# A helical minibinder against protein adenylyltransferase

The surface that this minibinder covered on protein adenylyltransferase had three parts: a helix with exposed hydrophobic side chains, a neighbouring strand offering backbone groups and an aspartate, and a short helical stretch bearing a proline and a tyrosine. The 74-residue binder laid two helices across them. All structures and binding outcomes described here came from computation, and none was measured.

Target sequence: MKSITEIKRILQNEIPSLKEKYYVKEIGIFGSFVRGEQNHKSDLDIIVEFAKPIGLLKFIHLENYLHELLGMKIDLVTKTALKPYIGQRILQEVVYI

Starting binder sequence: MEPTPEQDEIIGKIRVEAYALYKKAYRGLSDLMNNHPGVSFETIEAIASALEAYEAGIVAAADANRERIKRRNQ

This is the structural model for those sequences.
Amino acid sequence: MKSITEIKRILQNEIPSLKEKYYVKEIGIFGSFVRGEQNHKSDLDIIVEFAKPIGLLKFIHLENYLHELLGMKIDLVTKTALKPYIGQRILQEVVYI
Amino acid sequence: MEPTPEQDEIIGKIRVEAYALYKKAYRGLSDLMNNHPGVSFETIEAIASALEAYEAGIVAAADANRERIKRRNQ
Repeated sequence: MKSITEIKRILQNEIPSLKEKYYVKEIGIFGSFVRGEQNHKSDLDIIVEFAKPIGLLKFIHLENYLHELLGMKIDLVTKTALKPYIGQRILQEVVYI
Repeated sequence: MEPTPEQDEIIGKIRVEAYALYKKAYRGLSDLMNNHPGVSFETIEAIASALEAYEAGIVAAADANRERIKRRNQ
């Protein structure tokens, strides 16, 4: 199981590709991996913001790409979808790349 | 007439449940795309279009409620 430090490094190296191919403006990690509560079955929670809309199919392709890149199940959510449900607490714990 | 704090709580729970249903269907679509290579692109695209519309409606409703709450706190 990859550590949060290794996950951050891998994602940081991919930033140019994420921006070019998927129009990613901002990407961060939150949830159990940030809180140190993860186990080998935990999904990696990733929050993303796009510079422009990419559509659902490309969003699924991005999630699959991150799964392949990190070797982990990914729960990818947009910042827009996340804000109405969870308030400020989760946004305060996000570790941006 | 604006919702009471109790009604706001109920509305919030409904929105959480609506988004949970969306995520479940999203997972189903992702599974279909990844694990069932005989399914036509037309079928995939139709399901994706329906899910996009549903999610957009949930987000729009949440945005409207957030703006109302901000005005109440001003």

Each variant was made from, and compared with, the parent sequence, meaning the best design up to that point. All replacements were in the binder.

## The first helix and the rim of the second

Changing Tyr19 to Trp and Tyr26 to Arg was predicted to leave binding about the same, so the parent sequence stayed. Tyr19 had rested against target Ala81 and Tyr85, whereas tryptophan kept only Ala81. Arg26 preserved the tyrosine's contacts with target Leu56, Phe59 and Ile60, turned its hydrogen bond with Glu63 into a salt bridge, and reached the backbone of Leu76. Binder Arg27, however, lost its salt bridges to target Glu63 and Asp75, pairing with Asp43 near the like charge of Lys73. Gains and losses may have cancelled.

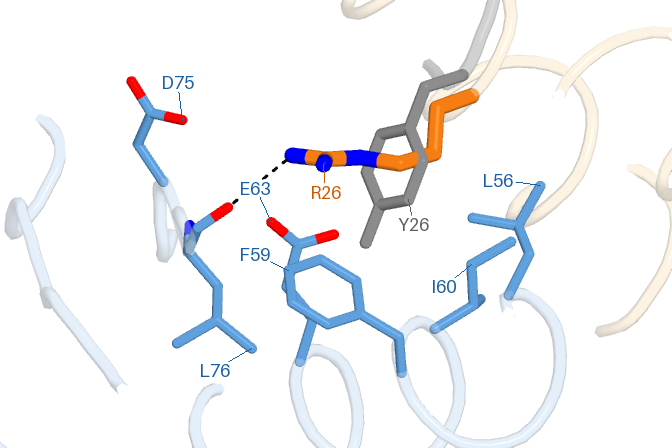
Tyr26 to Arg, with the old side chain gray, the new one orange, and target Leu56, Phe59, Ile60, Glu63, Asp75 and Leu76 blue. The close-ups each come from a single predicted structure, whose polar contacts are dashed; the description keeps to bonds found in a majority of the models.

Ile58 to Arg was predicted to impair binding. The isoleucine had lain against the ring of target Tyr85, and the variant could not be placed reliably on the target. A long, charged side chain probably suited this spot less well than a compact hydrocarbon.

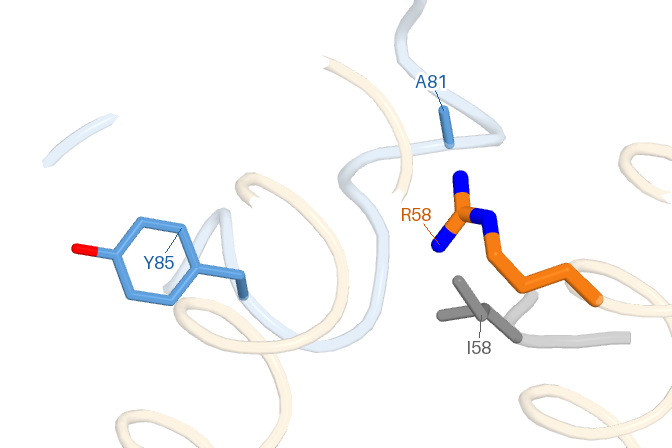
Ile58 to Arg beside target Ala81 and Tyr85.

## Around target Leu56 and Leu57

A variant combining Tyr22 to Ile with Ala48 to Lys was predicted to bind worse. Tyr22 had only grazed target Leu56, while Ala48 sat against target Leu57. No dependable bound arrangement emerged. Lysine may have brought bulk and charge into a close hydrophobic contact, although its effect was not separated from that of Ile22.

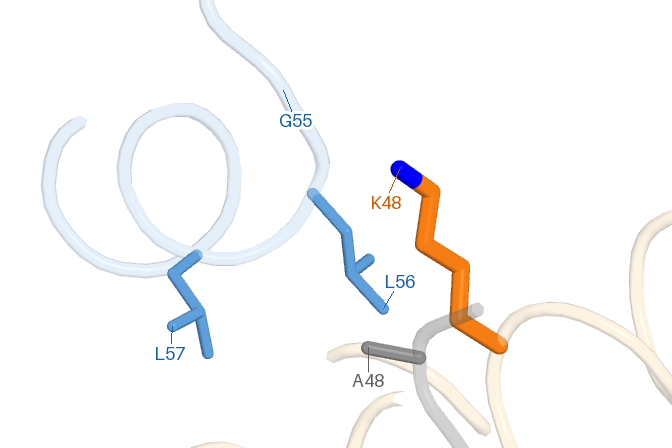
Ala48 to Lys near target Gly55, Leu56 and Leu57.

Ser30 to Ala together with Ala48 to Ser was also predicted to impair binding. Ser30 had been at the fringe of target Ile60 and Asn64, and the new contacts were uncertain. Serine adds little volume, so any penalty at position 48 more likely came from placing a hydroxyl beside target Leu57. Removing the hydroxyl at position 30 could also have mattered.

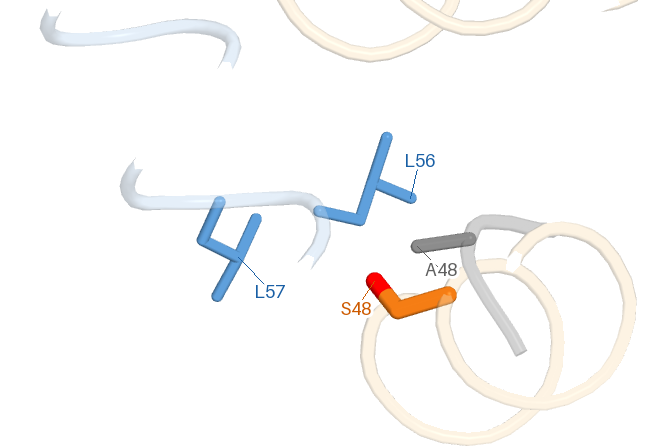
Ala48 to Ser opposite target Leu56 and Leu57.

With Leu29 to Met and Ala48 to Ile, the binder was predicted to bind worse. The original residues had met target Ile60 and Leu57, respectively, and the variant had no convincing placement. Both replacements were nonpolar, which suggested that shape mattered here as well as hydrophobicity.

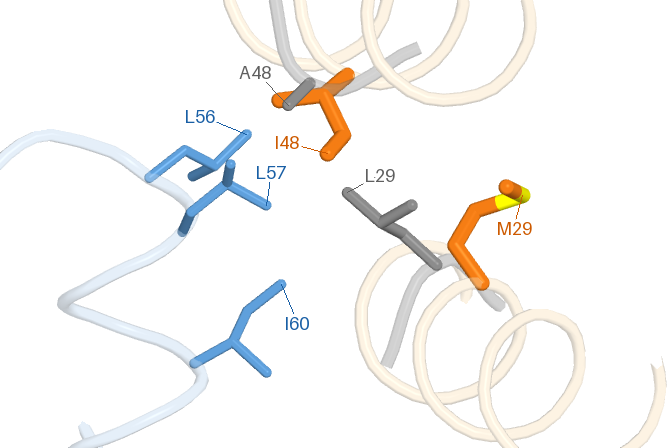
Ala48 to Ile and Leu29 to Met with target Leu56, Leu57 and Ile60.

The pairing of Arg15 to Ile and Glu52 to Ile was predicted to impair binding. Arg15 had leaned on target Tyr85, and Glu52 had both contacted target Leu56 and hydrogen-bonded to its backbone. Where the isoleucines would sit remained unresolved. Isoleucine branches close to the main chain and may have fitted awkwardly at either helical position.

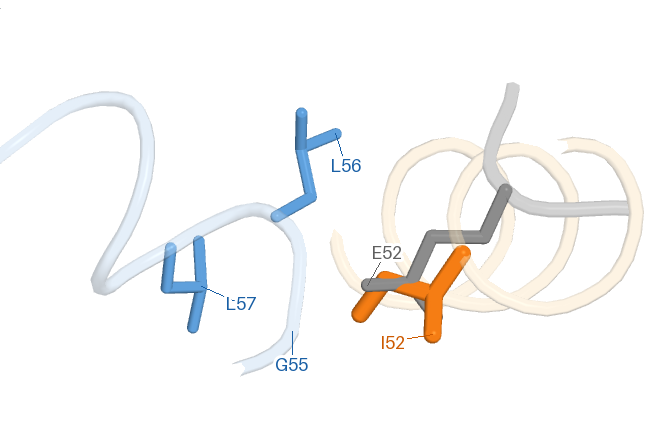
Glu52 to Ile alongside target Gly55, Leu56 and Leu57.

On its own, Leu51 to Ala was predicted to make the design bind worse. Leucine had reached target Leu56, a contact that a methyl group would struggle to maintain. Although the variant's bound geometry was uncertain, lost hydrophobic packing was a plausible cause.

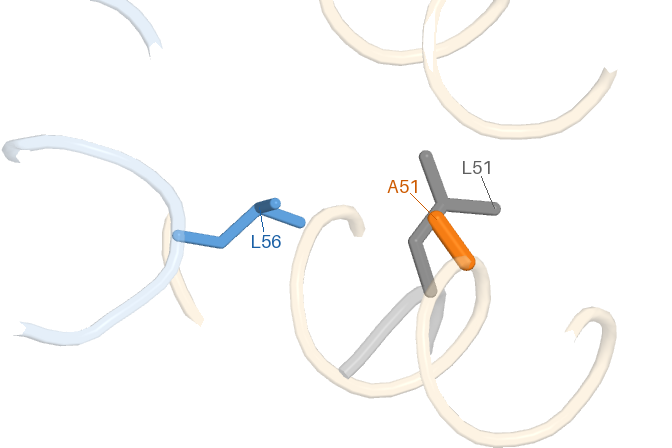
Leu51 to Ala facing target Leu56.

Ile44 to Leu, made with Asp63 to Thr, was predicted to improve binding, and both entered the parent sequence. Leu44 kept the isoleucine's contact with target Leu57. Thr63 brushed target Pro84, where the aspartate had made no lasting contact. Elsewhere, binder Leu29 gained target Leu56, binder Arg66 hydrogen-bonded to the backbone of target Ile86, and target Tyr85 came to rest on binder Ala62 instead of Ile58. The helices may have settled more favorably, but neither replacement could be credited alone.

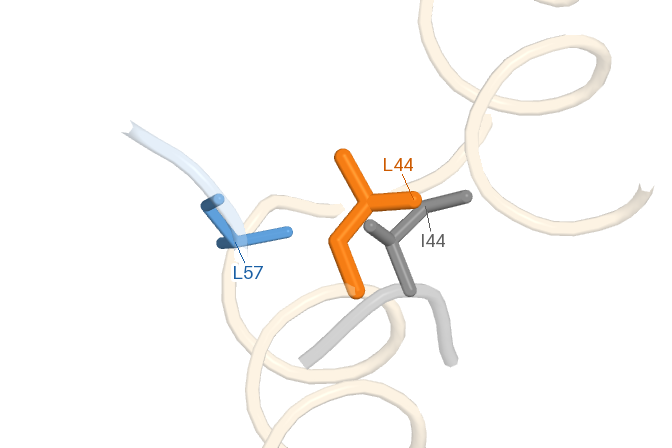
Ile44 to Leu next to target Leu57.

The variant carrying Ser30 to Met and Ala48 to Phe was predicted to bind far worse. In the parent sequence, Ala48 now nestled against target Leu56 and Leu57, while Ser30 lightly met target Ile60 and Asn64. No credible complex was obtained, perhaps because the larger side chains held the surfaces apart.

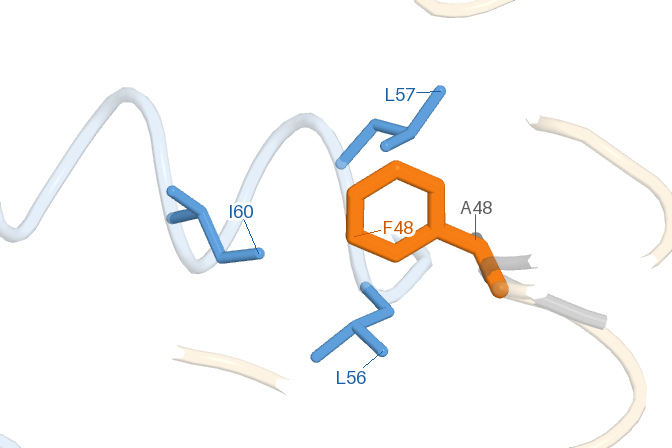
Ala48 to Phe, overlaid on the parent's pose, with target Leu56, Leu57 and Ile60.

## The rim near target Ala81 and Tyr85

Ile58 to Val was predicted to improve binding and was carried forward. Both side chains only skimmed target Tyr85, so the contacts did not explain the gain. Unlike the earlier arginine, valine kept the position compact and nonpolar.

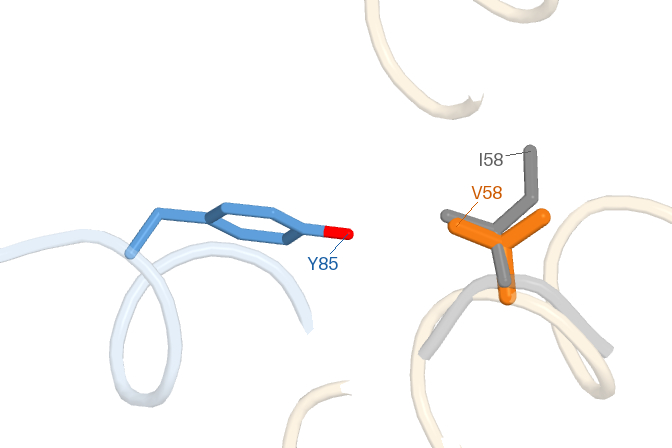
Ile58 to Val beside target Tyr85.

Changing Glu55 to Ala was predicted to impair binding severely. The glutamate had made only glancing contact with target Ala81, yet without it the binder had no well-defined placement. So slight a contact did not account for so large an effect.

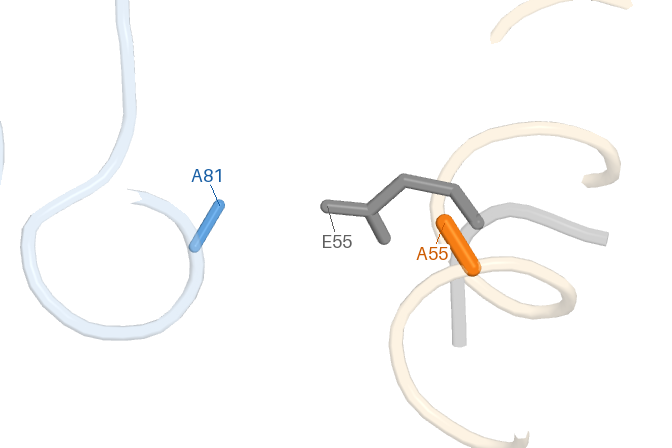
Glu55 to Ala, superimposed on the parent's pose, near target Ala81.

## The central patch and its polar borders

Tyr26 to Arg, this time alone, was predicted to leave binding essentially unchanged and was not retained. Like tyrosine, arginine lay across target Leu56, Phe59 and Ile60. It also formed salt bridges with target Glu63 and Asp75 and a hydrogen bond to the Leu76 backbone, while binder Ser30 gained a hydrogen bond to target Asn64. Binder Arg27 lost its bridges to those same acids, suggesting that the new arginine mostly took over its neighbour's role.

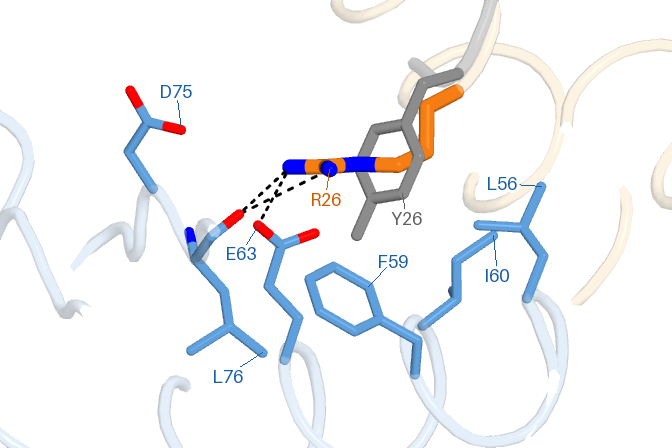
Tyr26 to Arg among target Leu56, Phe59, Ile60, Glu63, Asp75 and Leu76.

A design with Leu29 to Ile and Arg66 to Tyr was predicted to bind much worse. Leu29 had fitted among target Leu56, Leu57 and Ile60, and Arg66 had hydrogen-bonded to the backbone of target Lys83 and Ile86. The new contacts could not be established. Altered branching may have disturbed the hydrophobic fit, or tyrosine may have failed to replace arginine as a hydrogen-bond donor.

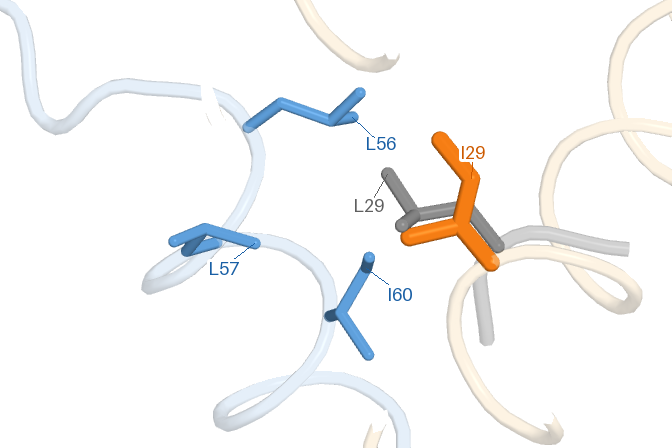
Leu29 to Ile opposite target Leu56, Leu57 and Ile60.

Together, Asn34 to Gln and Thr63 to Trp were predicted to impair binding. Gln34 kept the hydrogen bond to target Asn64 and added packing against it. Where Thr63 had only brushed target Pro84, tryptophan lay against Lys83 and Pro84 and hydrogen-bonded to the Thr80 backbone. These richer contacts left the outcome unexplained.

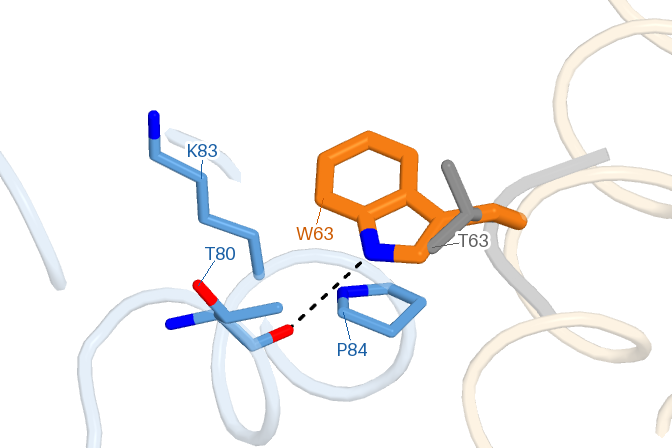
Thr63 to Trp with target Thr80, Lys83 and Pro84.

Asn34 to His combined with Leu51 to Tyr was predicted to impair binding greatly. Asn34 had hydrogen-bonded to target Asn64, Leu51 had met target Leu56, and the variant gave no trustworthy structure of the complex. Taken with the alanine result, this was consistent with position 51 preferring a leucine-sized group, though histidine could have contributed.

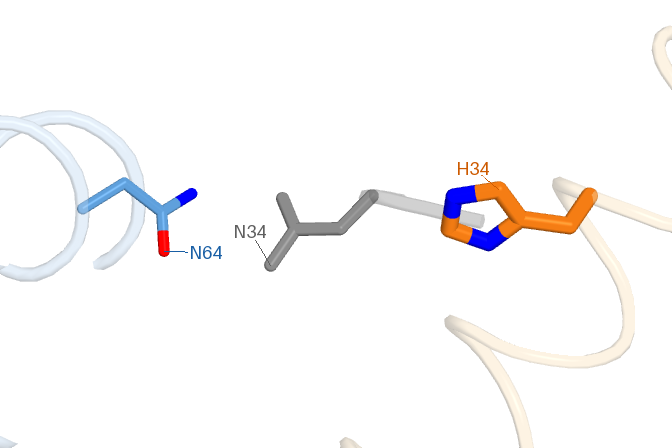
Asn34 to His, laid over the parent's pose, beside target Asn64.

After the replacements Asn34 to Arg and Leu44 to Gly, the design was predicted to bind far worse. The original side chains had engaged target Asn64 and Leu57, respectively, and the new arrangement was indeterminate. Glycine offers no side chain for packing and tends to destabilize helices, while arginine may have been too long for the asparagine's site.

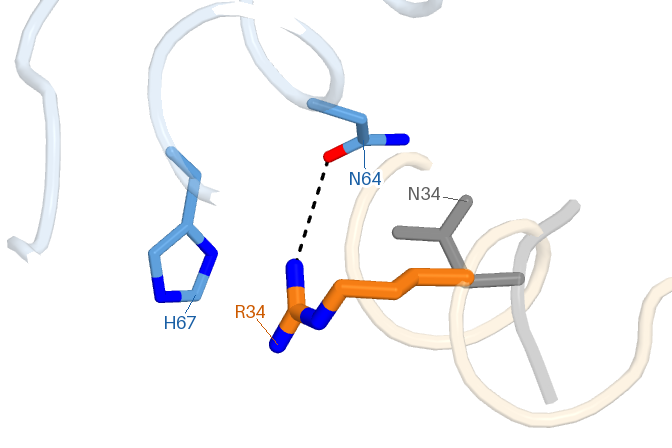
Asn34 to Arg near target Asn64 and His67.

## The edges at target Tyr85 and Leu56

The variant with Arg15 to Leu and Glu52 to Ser was predicted to bind better and became the parent sequence. Position 15 kept its hydrogen bond to target Tyr85, which used the binder's backbone and so did not require arginine. Ser52 gave up the glutamate's hydrogen bond and only grazed target Leu56, while binder Arg66 gained contact with target Pro84. The contrast with the earlier isoleucines might have reflected leucine's greater ease in a helix or serine's smaller size, but the two were not tested separately.

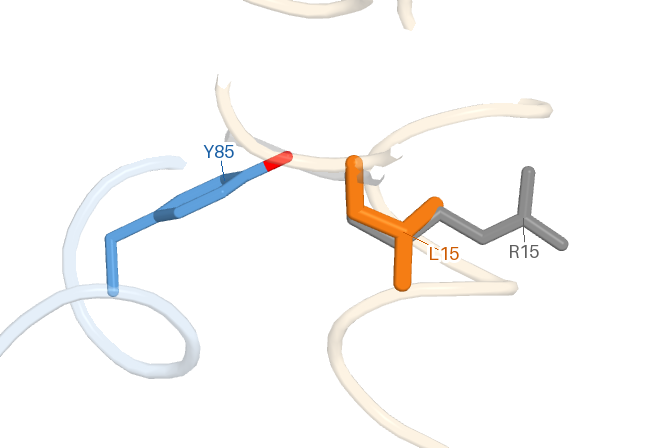
Arg15 to Leu beside target Tyr85.

## The interface as a whole

The best design carried Arg15 to Leu, Ile44 to Leu, Glu52 to Ser, Ile58 to Val and Asp63 to Thr. It was predicted to bind far better than the starting design, with a confidently modelled interface.

Final binder sequence: MEPTPEQDEIIGKILVEAYALYKKAYRGLSDLMNNHPGVSFETLEAIASALSAYEAGVVAAATANRERIKRRNQ

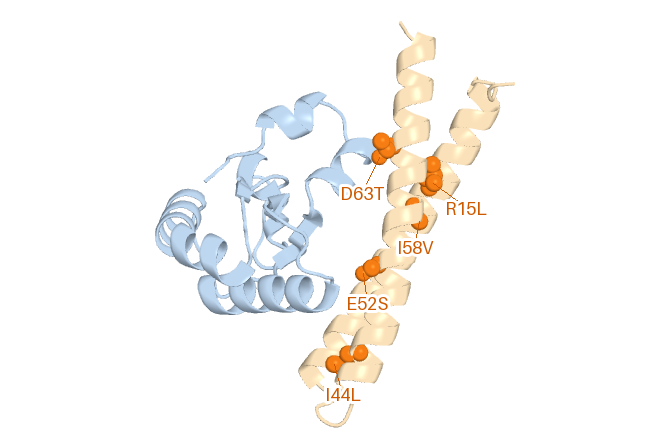
The final complex, with the target pale blue, the binder pale orange, and side chains that differ from the start as orange spheres.

The predictions favored a closely fitted hydrophobic face over target Leu56, Leu57 and Ile60, built from binder Tyr26, Leu29, Met33, Phe41, Leu44, Ala48 and Leu51. Beside it, the basic binder residues Lys23 and Arg27 met the target's acidic Glu63 and Asp75 site, where a further arginine brought no net gain, and the short amide of binder Asn34 paired with target Asn64. Binder Val16, Tyr19, Val59 and Ala62 supplied nonpolar cover from target Thr80 to Tyr85, with binder Arg66 bonding to the adjacent target backbone.

Within the binder, the predictions also favored valine at position 58 and keeping Glu55, despite their slight contacts. Single replacements argued against arginine at 58 and alanine at 51 or 55. Paired replacements argued, less certainly, against bulk or polarity at 48, glycine at 44, isoleucines at 15 and 52, and exchanging Leu29, Asn34 or Arg66.